# Substitutions in a minibinder against the MinC C-terminal domain

The starting design is a 65-residue minibinder with an aspartate-rich tail followed by two helices. It sits against a protein from an unclassified Nitratiruptor that contains the C-terminal domain of the septum formation inhibitor MinC. Nothing has been measured in the laboratory: the structures and all effects on binding are computed.

Target sequence: MQINQYNVSVMEIEIKNEEEFLQFIKPKIPLLKDYLLHLKGDVTRKIENFLDMNRVQYVKNLDLHRLKRVKKQELPIGVDVCDRVVRSGEEIVTRNTVLCLKRVNDGALIKTSGNFIALDSMDGTAECSGNFMLFKKGPKSKIIFHNHVLDNFIDGHLYKVSLDEEGIVIEKIKE

Starting design: DDDDDDDDDDDDDDDDRFRSRKARRKYFAEAIRQALRMFDNGEINLEEFVKNLKDLRKEFEKKNK

Predicted starting complex, target first:
């Protein structure tokens, strides 16, 4: 008998509506092959057949001692905190979320595959492919989110830019 | 996540400005990570998240004066 031990990424989905679930999951099938789905709620035979046809791995009754004690597992978040002005000509390239506490000058470049947060004026170029950007728009800034150049901002205002099922969402935040 | 919290050099003596700044940045980064986890987990909404970040920045700037 040979024993191998490894970790598996689990995506837990509570299903309330069959058709809504199928519409949600269909475009994500290639991504889901890297996950074990833990299905809860209204798991119908049609859902099971669809997942089986697409070779998506799933379980319905995952009852592990560890899961009962964990409120919600938080993913590790790497955060790079920049507590100084990011100067013209500086480049920050990272996988971590970047938090800028001071202004980001024109001519600075921040590129991250994590989230981007700038709480002072952002005049440089920010390229983010994470889940969201949160920034205070400066007059000269260039905002790139998931390879899209965005320009629907009013200077001096705080914005959140995120990605949902319909595309890129821009929210102006009341200060 | 109190594994890193028994750090005894947080007493903030007057003559320890350089070490104090590094310690404040580490504390601040941890507080930001916590706020991010709460937001990602849905424990706080966007308005609460932004407020937490602004409050944390205010605290950080106050200690730098």
């Amino acid at each position: 008998m040979q024993i191998n031990q490894y970790n598996v990424s689990v995506m837990e989905i509570e299903i309330k509506n069959e058709e809504e679930f199928l519409q949600f999951i269909k475009p994500k099938i290639p991504l889901l092959k890297d996950y074990l789905l833990h299905l809860k709620g209204d798991v119908t035979r049609k859902i099971e057949n669809f997942l089986d046809m697409n070779r998506v791995q799933y379980v319905k009754n995952l009852d592990l001692h560890r899961l009962k004690r964990v409120k919600k597992q938080e993913l590790p978040i790497g955060v790079d905190v920049c507590d100084r002005v990011v100067r013209s000509g500086e480049e920050i390239v990272t996988r971590n979320t970047v938090l800028c506490l001071k202004r980001v000058n024109d001519g600075a470049l921040i590129k991250t595959s994590g989230n981007f947060i700038a709480l002072d004026s952002m005049d440089g170029t920010a390229e983010c492919s994470g889940n969201f950007m949160l920034f205070k728009k400066g007059p000269k800034s260039k905002i790139i989110f998931h390879n899209h150049v965005l320009d629907n901002f009013i200077d001096g205002h705080l914005y959140k830019v995120s990605l949902d099922e319909e595309g890129i969402v821009i929210e102006k935040i009341k200060e | 996540d109190d594994d890193d919290d028994d750090d005894d050099d947080d007493d903030d003596d007057d003559d320890d400005r350089f070490r104090s700044r590094k310690a404040r940045r580490k504390y601040f980064a941890e507080a930001i990570r916590q706020a991010l986890r709460m937001f990602d987990n849905g424990e706080i909404n966007l308005e609460e998240f932004v407020k937490n970040l602004k409050d944390l920045r205010k605290e950080f700037e106050k200690k730098n004066k």

The binder's first helix lays Phe28, Ile32, Arg33, Leu36 and Phe39 along a largely nonpolar target surface that includes Val79, Val81, Leu99, Leu101 and Phe132. On the second helix, Leu46, Phe49, Val50 and Leu53 cover the target's Ile117, Phe132, Leu134, Lys160 and Ile173. Further along, Lys54 pairs with the target's Glu175, Arg57 hydrogen-bonds to the backbone of Leu119, and Phe60 rests on Asp83 and Leu101.

Each round alters the parent, the best design so far. Residues numbered up to 65 are the binder's, and all those with higher numbers are the target's.

## Round 1: K54R

Lys54, on the second helix, forms a salt bridge with the target's Glu175. With arginine in its place, predicted binding is essentially unchanged, and the parent stays. Arg54 keeps the bridge and also lies against the glutamate, so either positive side chain seems to serve.

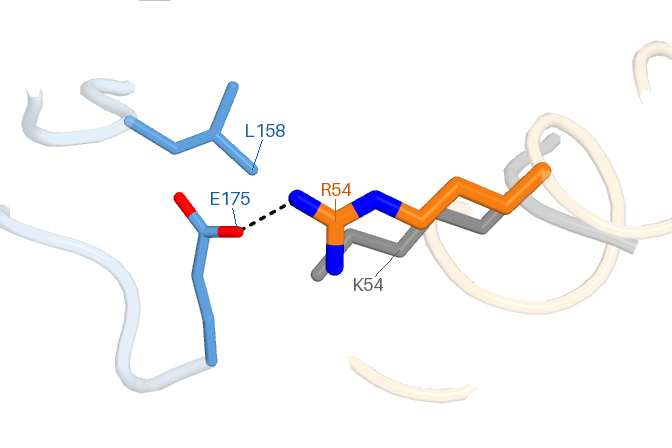
K54R near Leu158 and Glu175, with the old side chain in gray, the new one in orange and target residues in blue. Here and below, any dashes link polar atoms that lie close in one sampled model; a bond that most other predictions lack is treated as absent in the text.

## Round 2: E61Y

Glu61, near the end of the second helix, has no lasting contact with the target. Tyrosine here is predicted to stabilize the complex, and E61Y is carried forward. Tyr61 lies against Leu101 and Lys102 and hydrogen-bonds to the backbone of Asp83, while Arg33 leaves Val79. The gain probably comes from a ring that covers nonpolar surface and carries a polar tip.

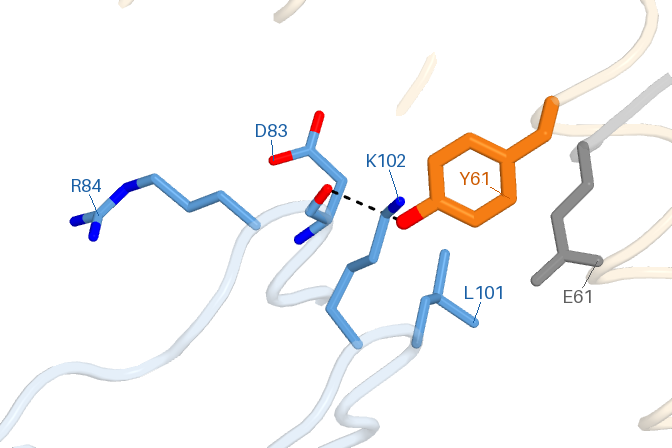
E61Y with the target's Asp83, Arg84, Leu101 and Lys102.

## Round 3: D3E, D8K and K22A

Asp3 and Asp8 in the tail and Lys22 on the first helix all lack stable target contacts. The triple substitution is superior by the score and becomes the parent. None of the new residues engages the target either, so the contacts do not explain the gain.

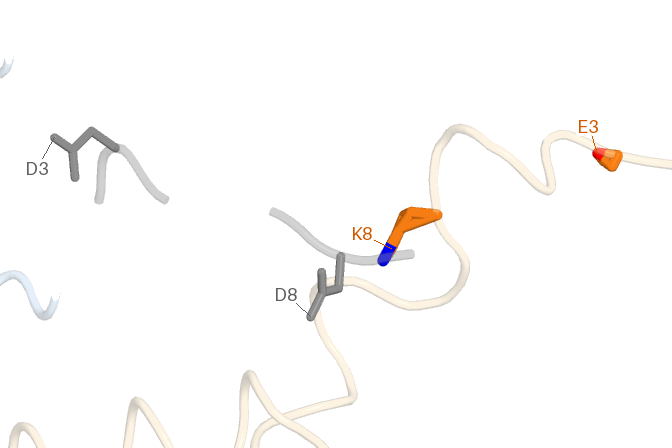
D3E and D8K, with the old binder overlaid on the new pose and no target residue near enough to draw.

## Round 4: I32T and V50I

Ile32 on the first helix touches Val79 and Leu99, while Val50 on the second meets Leu134, Leu158 and Ile173. The new design is predicted to bind better, and both substitutions are kept. Thr32 and Ile50 retain the same partners, and Leu36 now reaches Thr97. Isoleucine's extra carbon may fill its hydrophobic site more fully, but the two effects cannot be separated.

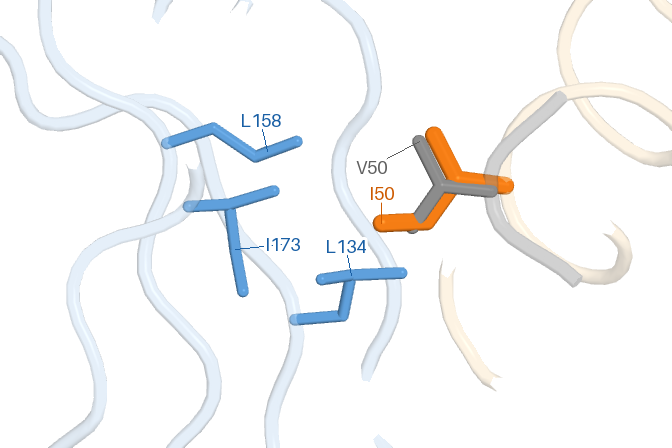
V50I among the target's Leu134, Leu158 and Ile173.

## Round 5: D7E and R37V

In the parent, the tail's Asp7 forms a salt bridge with Arg87, and Arg37 on the first helix grazes Leu75. Replacing both is predicted to be harmless but brings no gain, so neither change is kept. Glu7 and Val37 hold no target contact. Arg33 also loses a hydrogen bond to the Ile77 backbone, and Asp40 a salt bridge to Lys72, suggesting that these peripheral links contribute little.

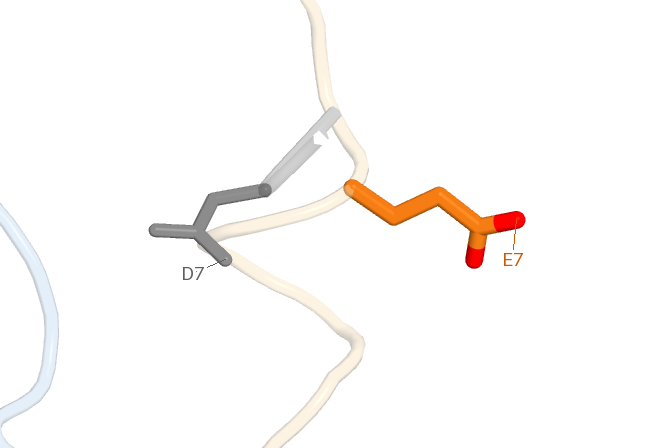
D7E, with the old binder overlaid on the new pose and no target residue within drawing range.

## Round 6: R25Y and D40W

On the first helix, Arg25 lies over Val81 and pairs with Asp83, close to the like-charged Arg84. Asp40 pairs with Lys72 and touches Leu75. The two aromatic replacements are predicted to destabilize the complex greatly and are dropped. Tyr25 only skims Val81, Trp40 settles against Asn131, and the Asp7 and Arg33 polar links disappear. Since round 5 tolerates losing those links and the Lys72 bridge, the missing charge at 25 or the added bulk is the likelier cause.

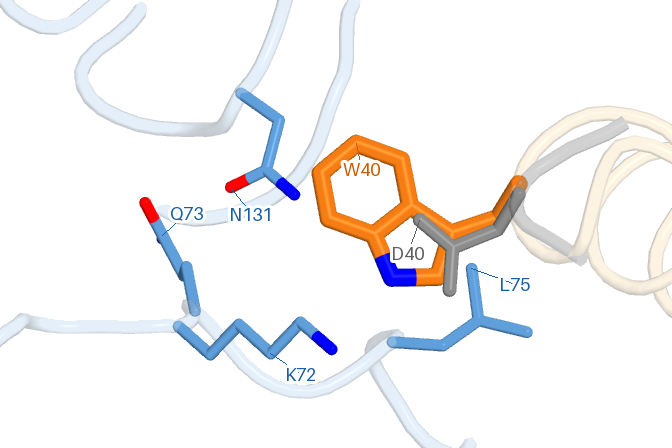
D40W with the target's Lys72, Gln73, Leu75 and Asn131.

## Round 7: R33K and L46F

Arg33 runs along Ile77, Gly78 and Val79, bonding to the Ile77 backbone. Leu46, early in the second helix, touches Lys160 and Ile173. The variant is level with the parent by the score and is not adopted. Lys33 keeps only Val79, while Phe46 meets Phe132, Leu134 and Lys160. Phe49 gains Ile117, but Phe39 loses Phe132 and Lys160, and Asp40 its bridge. The new ring appears to take over Phe39's surface with no net benefit.

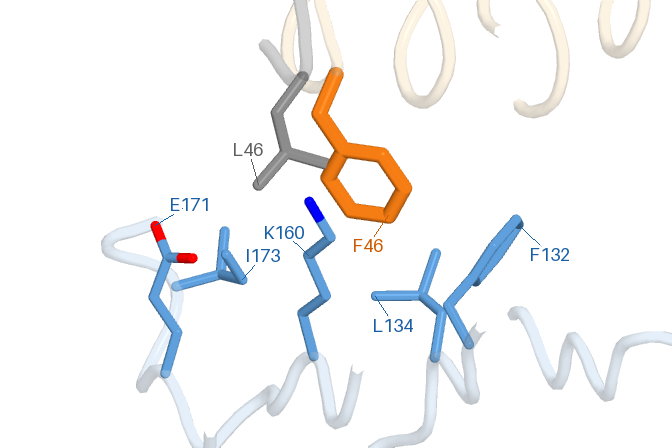
L46F with the target's Phe132, Leu134, Lys160, Glu171 and Ile173.

## Round 8: T32V and Y61M

Thr32 touches Val79 and Leu99, and Tyr61 combines its Asp83 backbone bond with contacts to Leu101 and Lys102. Predicted binding is far worse with this pair, which is discarded. Val32 and Met61 keep the nonpolar contacts, and Phe28 gains some, but methionine cannot make the tyrosine's hydrogen bond. Salt bridges from Arg21 to Asp83 and Asp7 to Arg87 also vanish. A weaker hold on Asp83 is a plausible cause, although T32V may contribute.

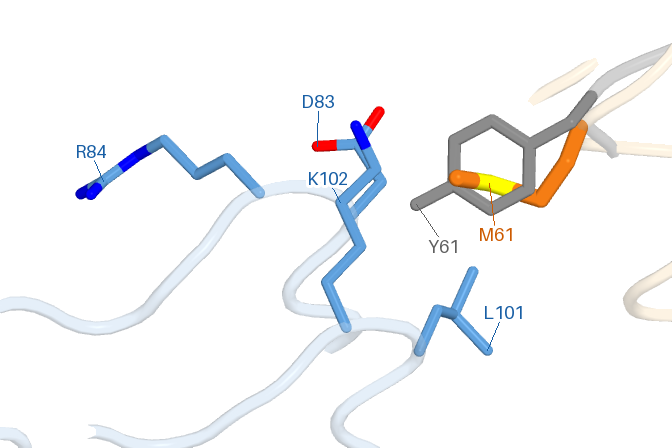
Y61M beside the target's Asp83, Arg84, Leu101 and Lys102.

## Round 9: R21A

Arg21, on the first helix, forms a salt bridge with Asp83 while sitting near the positive Arg84. Alanine is predicted to be very harmful, so arginine stays. Ala21 no longer reaches the target, Asp7 loses Arg87, and Leu36 loses Thr97. This single substitution suggests that pairing with Asp83 outweighs any repulsion from Arg84.

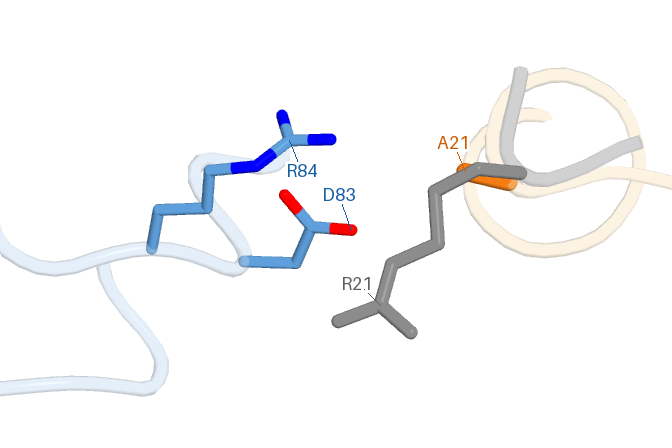
R21A with the target's Asp83 and Arg84.

## Round 10: D7L and R57K

Asp7 pairs with Arg87. Arg57 on the second helix touches Leu101 and Leu119, bonds to the Leu101 backbone and pairs with Asp120. The substitutions leave the complex about as stable in the prediction, and the parent stands. Lys57 reproduces all of the arginine's contacts, which probably explains the tolerance. Leu7 makes none, and Arg33 loses its backbone bond.

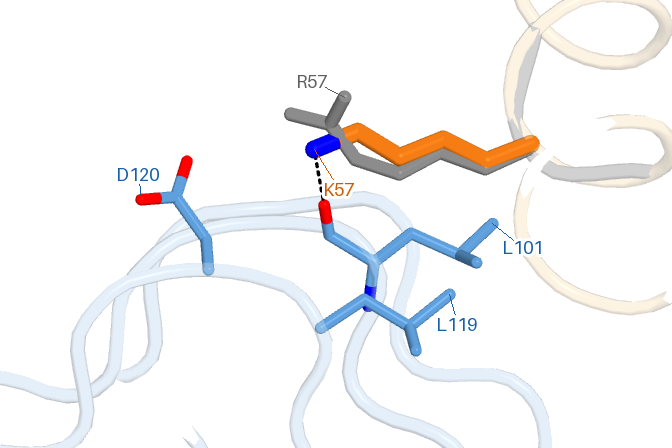
R57K with the target's Leu101, Leu119 and Asp120.

## Round 11: F28L, I50H and L53D

Phe28 only brushes Val81 in this parent. Ile50 sits among Leu134, Leu158 and Ile173, and Leu53 lies against Ile117 and Leu119. The variant is far inferior by the score and is rejected. It has no reliably modelled position on the target, so no new contacts can be described. Placing histidine and a charged aspartate against hydrophobic surface is the likely problem, though no substitution is isolated.

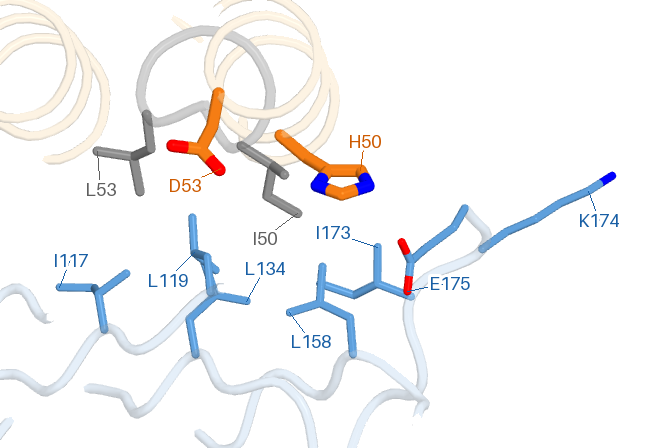
I50H and L53D with the target's Ile117, Leu119, Leu134, Leu158, Ile173, Lys174 and Glu175.

## Round 12: R25Q and L53M

Arg25 touches Val81 and pairs with Asp83, while Leu53 covers Ile117 and Leu119. This design is predicted to bind much worse and is set aside. Gln25 hydrogen-bonds to Asp83 and the Val81 backbone but has no charge for a salt bridge. Met53 shifts to Leu99, and Phe49 picks up Ile117 and Leu134. Either the lost charge or the rearranged packing could account for the drop.

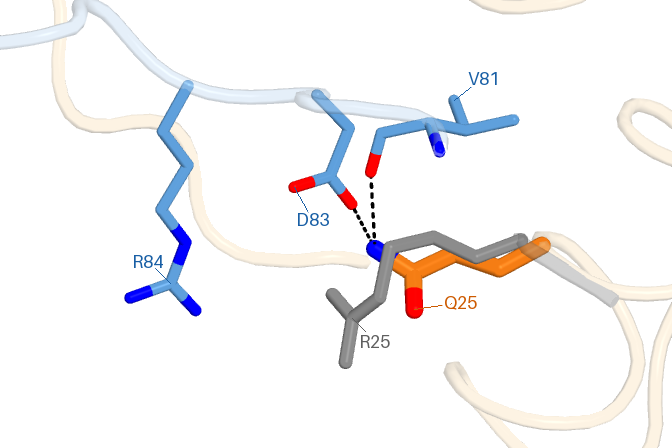
R25Q with the target's Val81, Asp83 and Arg84.

## Round 13: D9Y and I50E

Asp9 in the tail makes a glancing contact with Arg84, and Ile50 occupies its hydrophobic site. Together the substitutions are predicted to destabilize the complex severely, and neither is retained. Tyr9 holds no contact, and Glu50 keeps only Leu158. Despite a few new contacts elsewhere, Lys54 loses its bridge to Glu175 and Arg57 its bridge to Asp120. A carboxylate among nonpolar side chains probably unsettles the second helix.

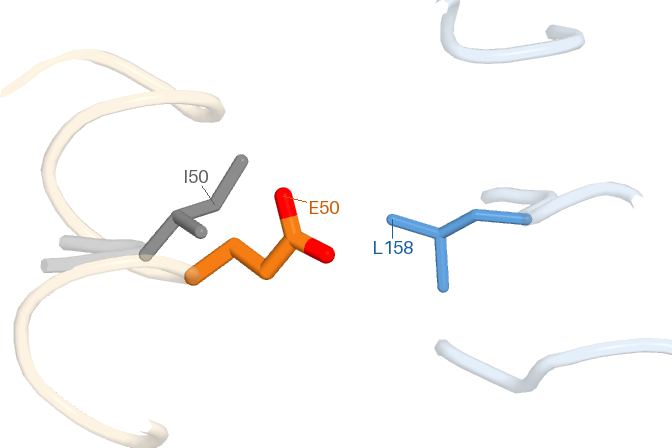
I50E by the target's Leu158, with the old binder overlaid on the new pose.

## Round 14: F39Y and L53K

Phe39, late in the first helix, rests on Phe132 and Lys160, and Leu53 on Ile117 and Leu119. The pair is predicted to be highly harmful and is dropped. The binder cannot be placed on the target with confidence. As in round 11, a charge at 53 is the natural suspect, but the hydroxyl added at 39 is not cleared.

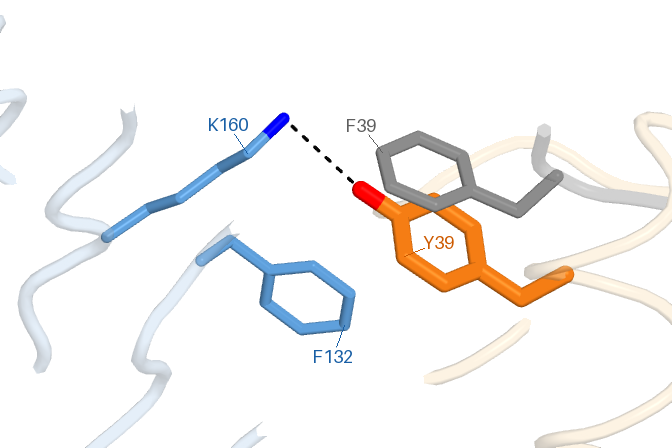
F39Y with the target's Phe132 and Lys160.

## Round 15: R37K and F49Y

Arg37 lightly touches Leu75, and Phe49 on the second helix meets the target's Phe132. By the score, the variant is far inferior, leaving the parent in place. Lys37 is free of the target, and Tyr49 still meets Phe132. Leu36 loses Thr97, Arg33 loses its backbone bond, and Asp4 replaces Asp7 at Arg87. Because position 37 tolerates valine in round 5, a tyrosine hydroxyl in nonpolar surroundings is the more likely cost.

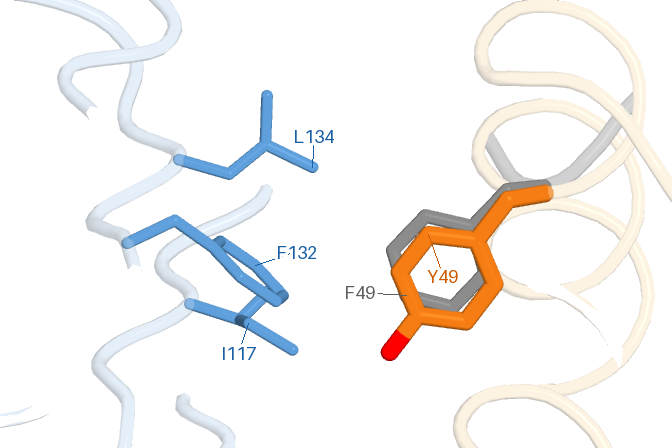
F49Y with the target's Ile117, Phe132 and Leu134.

## Round 16: R33L and E48Q

Arg33 follows the target from Ile77 to Val79 and bonds to its backbone, whereas Glu48 on the second helix has no target partner. The computed effect on binding is neutral, and the parent is unchanged. Leu33 touches Ile77 and Val79 without the hydrogen bond, Gln48 stays free, and Asp40 loses Lys72. Position 33 apparently needs no positive charge.

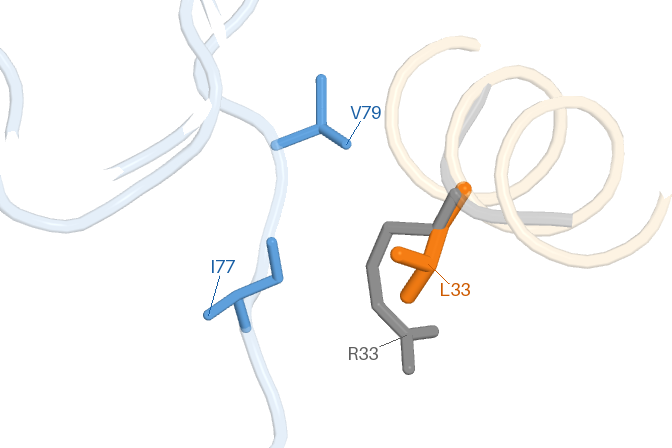
R33L with the target's Ile77 and Val79, the old binder overlaid on the new pose.

## Round 17: F28L and R33Q

Phe28 makes only slight contact with Val81, and Arg33 holds the Ile77 backbone. This combination is predicted to be helpful and becomes the parent. Leu28 nestles against Val81, Leu99 and Leu101, while Gln33 touches Val79 and bonds to the Pro76 backbone. Phe49 gains Ile117, Arg57 moves its backbone bond from Leu101 to Leu119, and Asp7 loses Arg87. Leucine may fit this patch better than a rigid ring, though glutamine could share the credit.

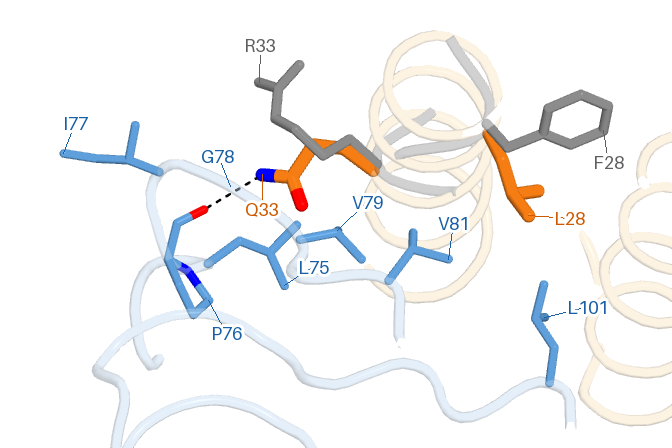
R33Q and F28L with the target's Leu75, Pro76, Ile77, Gly78, Val79, Val81 and Leu101.

## Round 18: D4E

Asp4 in the tail grazes Lys102. Glutamate makes no appreciable difference to predicted binding and is not kept. It brushes Val85 and Arg87 instead, as might be expected of a mobile tail with no fixed site.

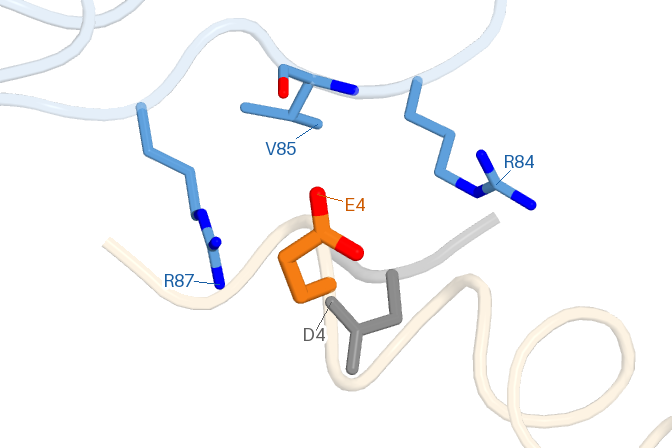
D4E near the target's Arg84, Val85 and Arg87.

## Round 19: L28Y

Leu28 contacts Val81, Leu99 and Leu101. Tyrosine is predicted to bind worse, so leucine remains. Tyr28 just reaches Val81, Leu36 loses Leu75, and Phe49 loses Ile117. New tail salt bridges to Arg87 and Arg103 do not compensate. Like the parent's phenylalanine before round 17, the ring seems to seat poorly here.

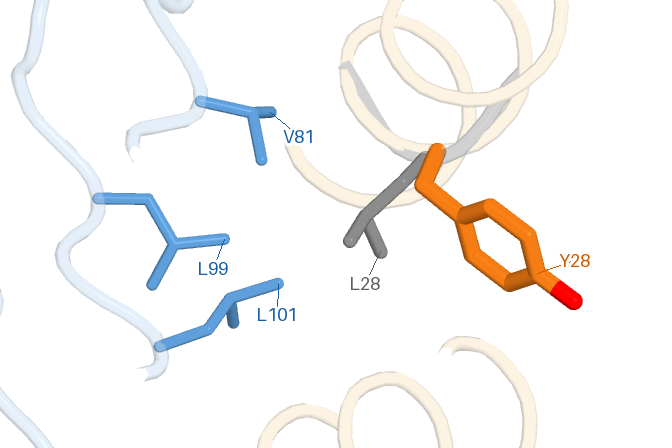
L28Y with the target's Val81, Leu99 and Leu101.

## The best design and what the target favors

The best design is the one from round 17, which carries D3E, D8K, K22A, F28L, I32T, R33Q, V50I and E61Y. It is predicted to bind far better than the starting design, with a confidently modelled interface.

Final design: DDEDDDDKDDDDDDDDRFRSRAARRKYLAEATQQALRMFDNGEINLEEFIKNLKDLRKEFYKKNK

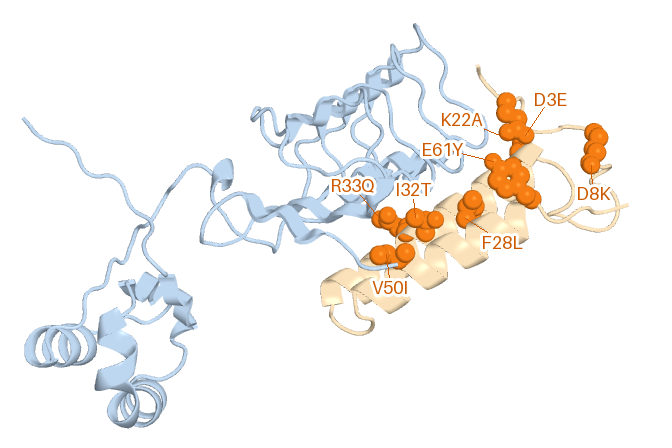
The whole final complex, with the target in pale blue, the binder in pale orange and side chains that differ from the start as orange spheres.

The predictions favor a hydrophobic core on the second helix: Phe49 against the target's Ile117 and Phe132, Ile50 against Leu134, Leu158 and Ile173, and Leu53 against Ile117 and Leu119. Every variant with a more polar residue at these positions fares far worse, as does the one with Met53, although each carries other changes too. On the first helix, leucine at 28 is preferred to tyrosine over Val81, Leu99 and Leu101, with Thr32, Leu36 and Phe39 continuing the contact surface.

Around the target's Asp83, the predictions favor arginine at 21, probably arginine at 25, and a tyrosine at 61 that can bond to the backbone. Lysine and arginine both suit position 54, facing Glu175, and position 57, near Leu119 and Asp120. Positions 33 and 37 appear permissive, and the tail's salt bridges do not track the outcomes. The changes to avoid are those that put polar groups into the hydrophobic core or give up the hold on Asp83.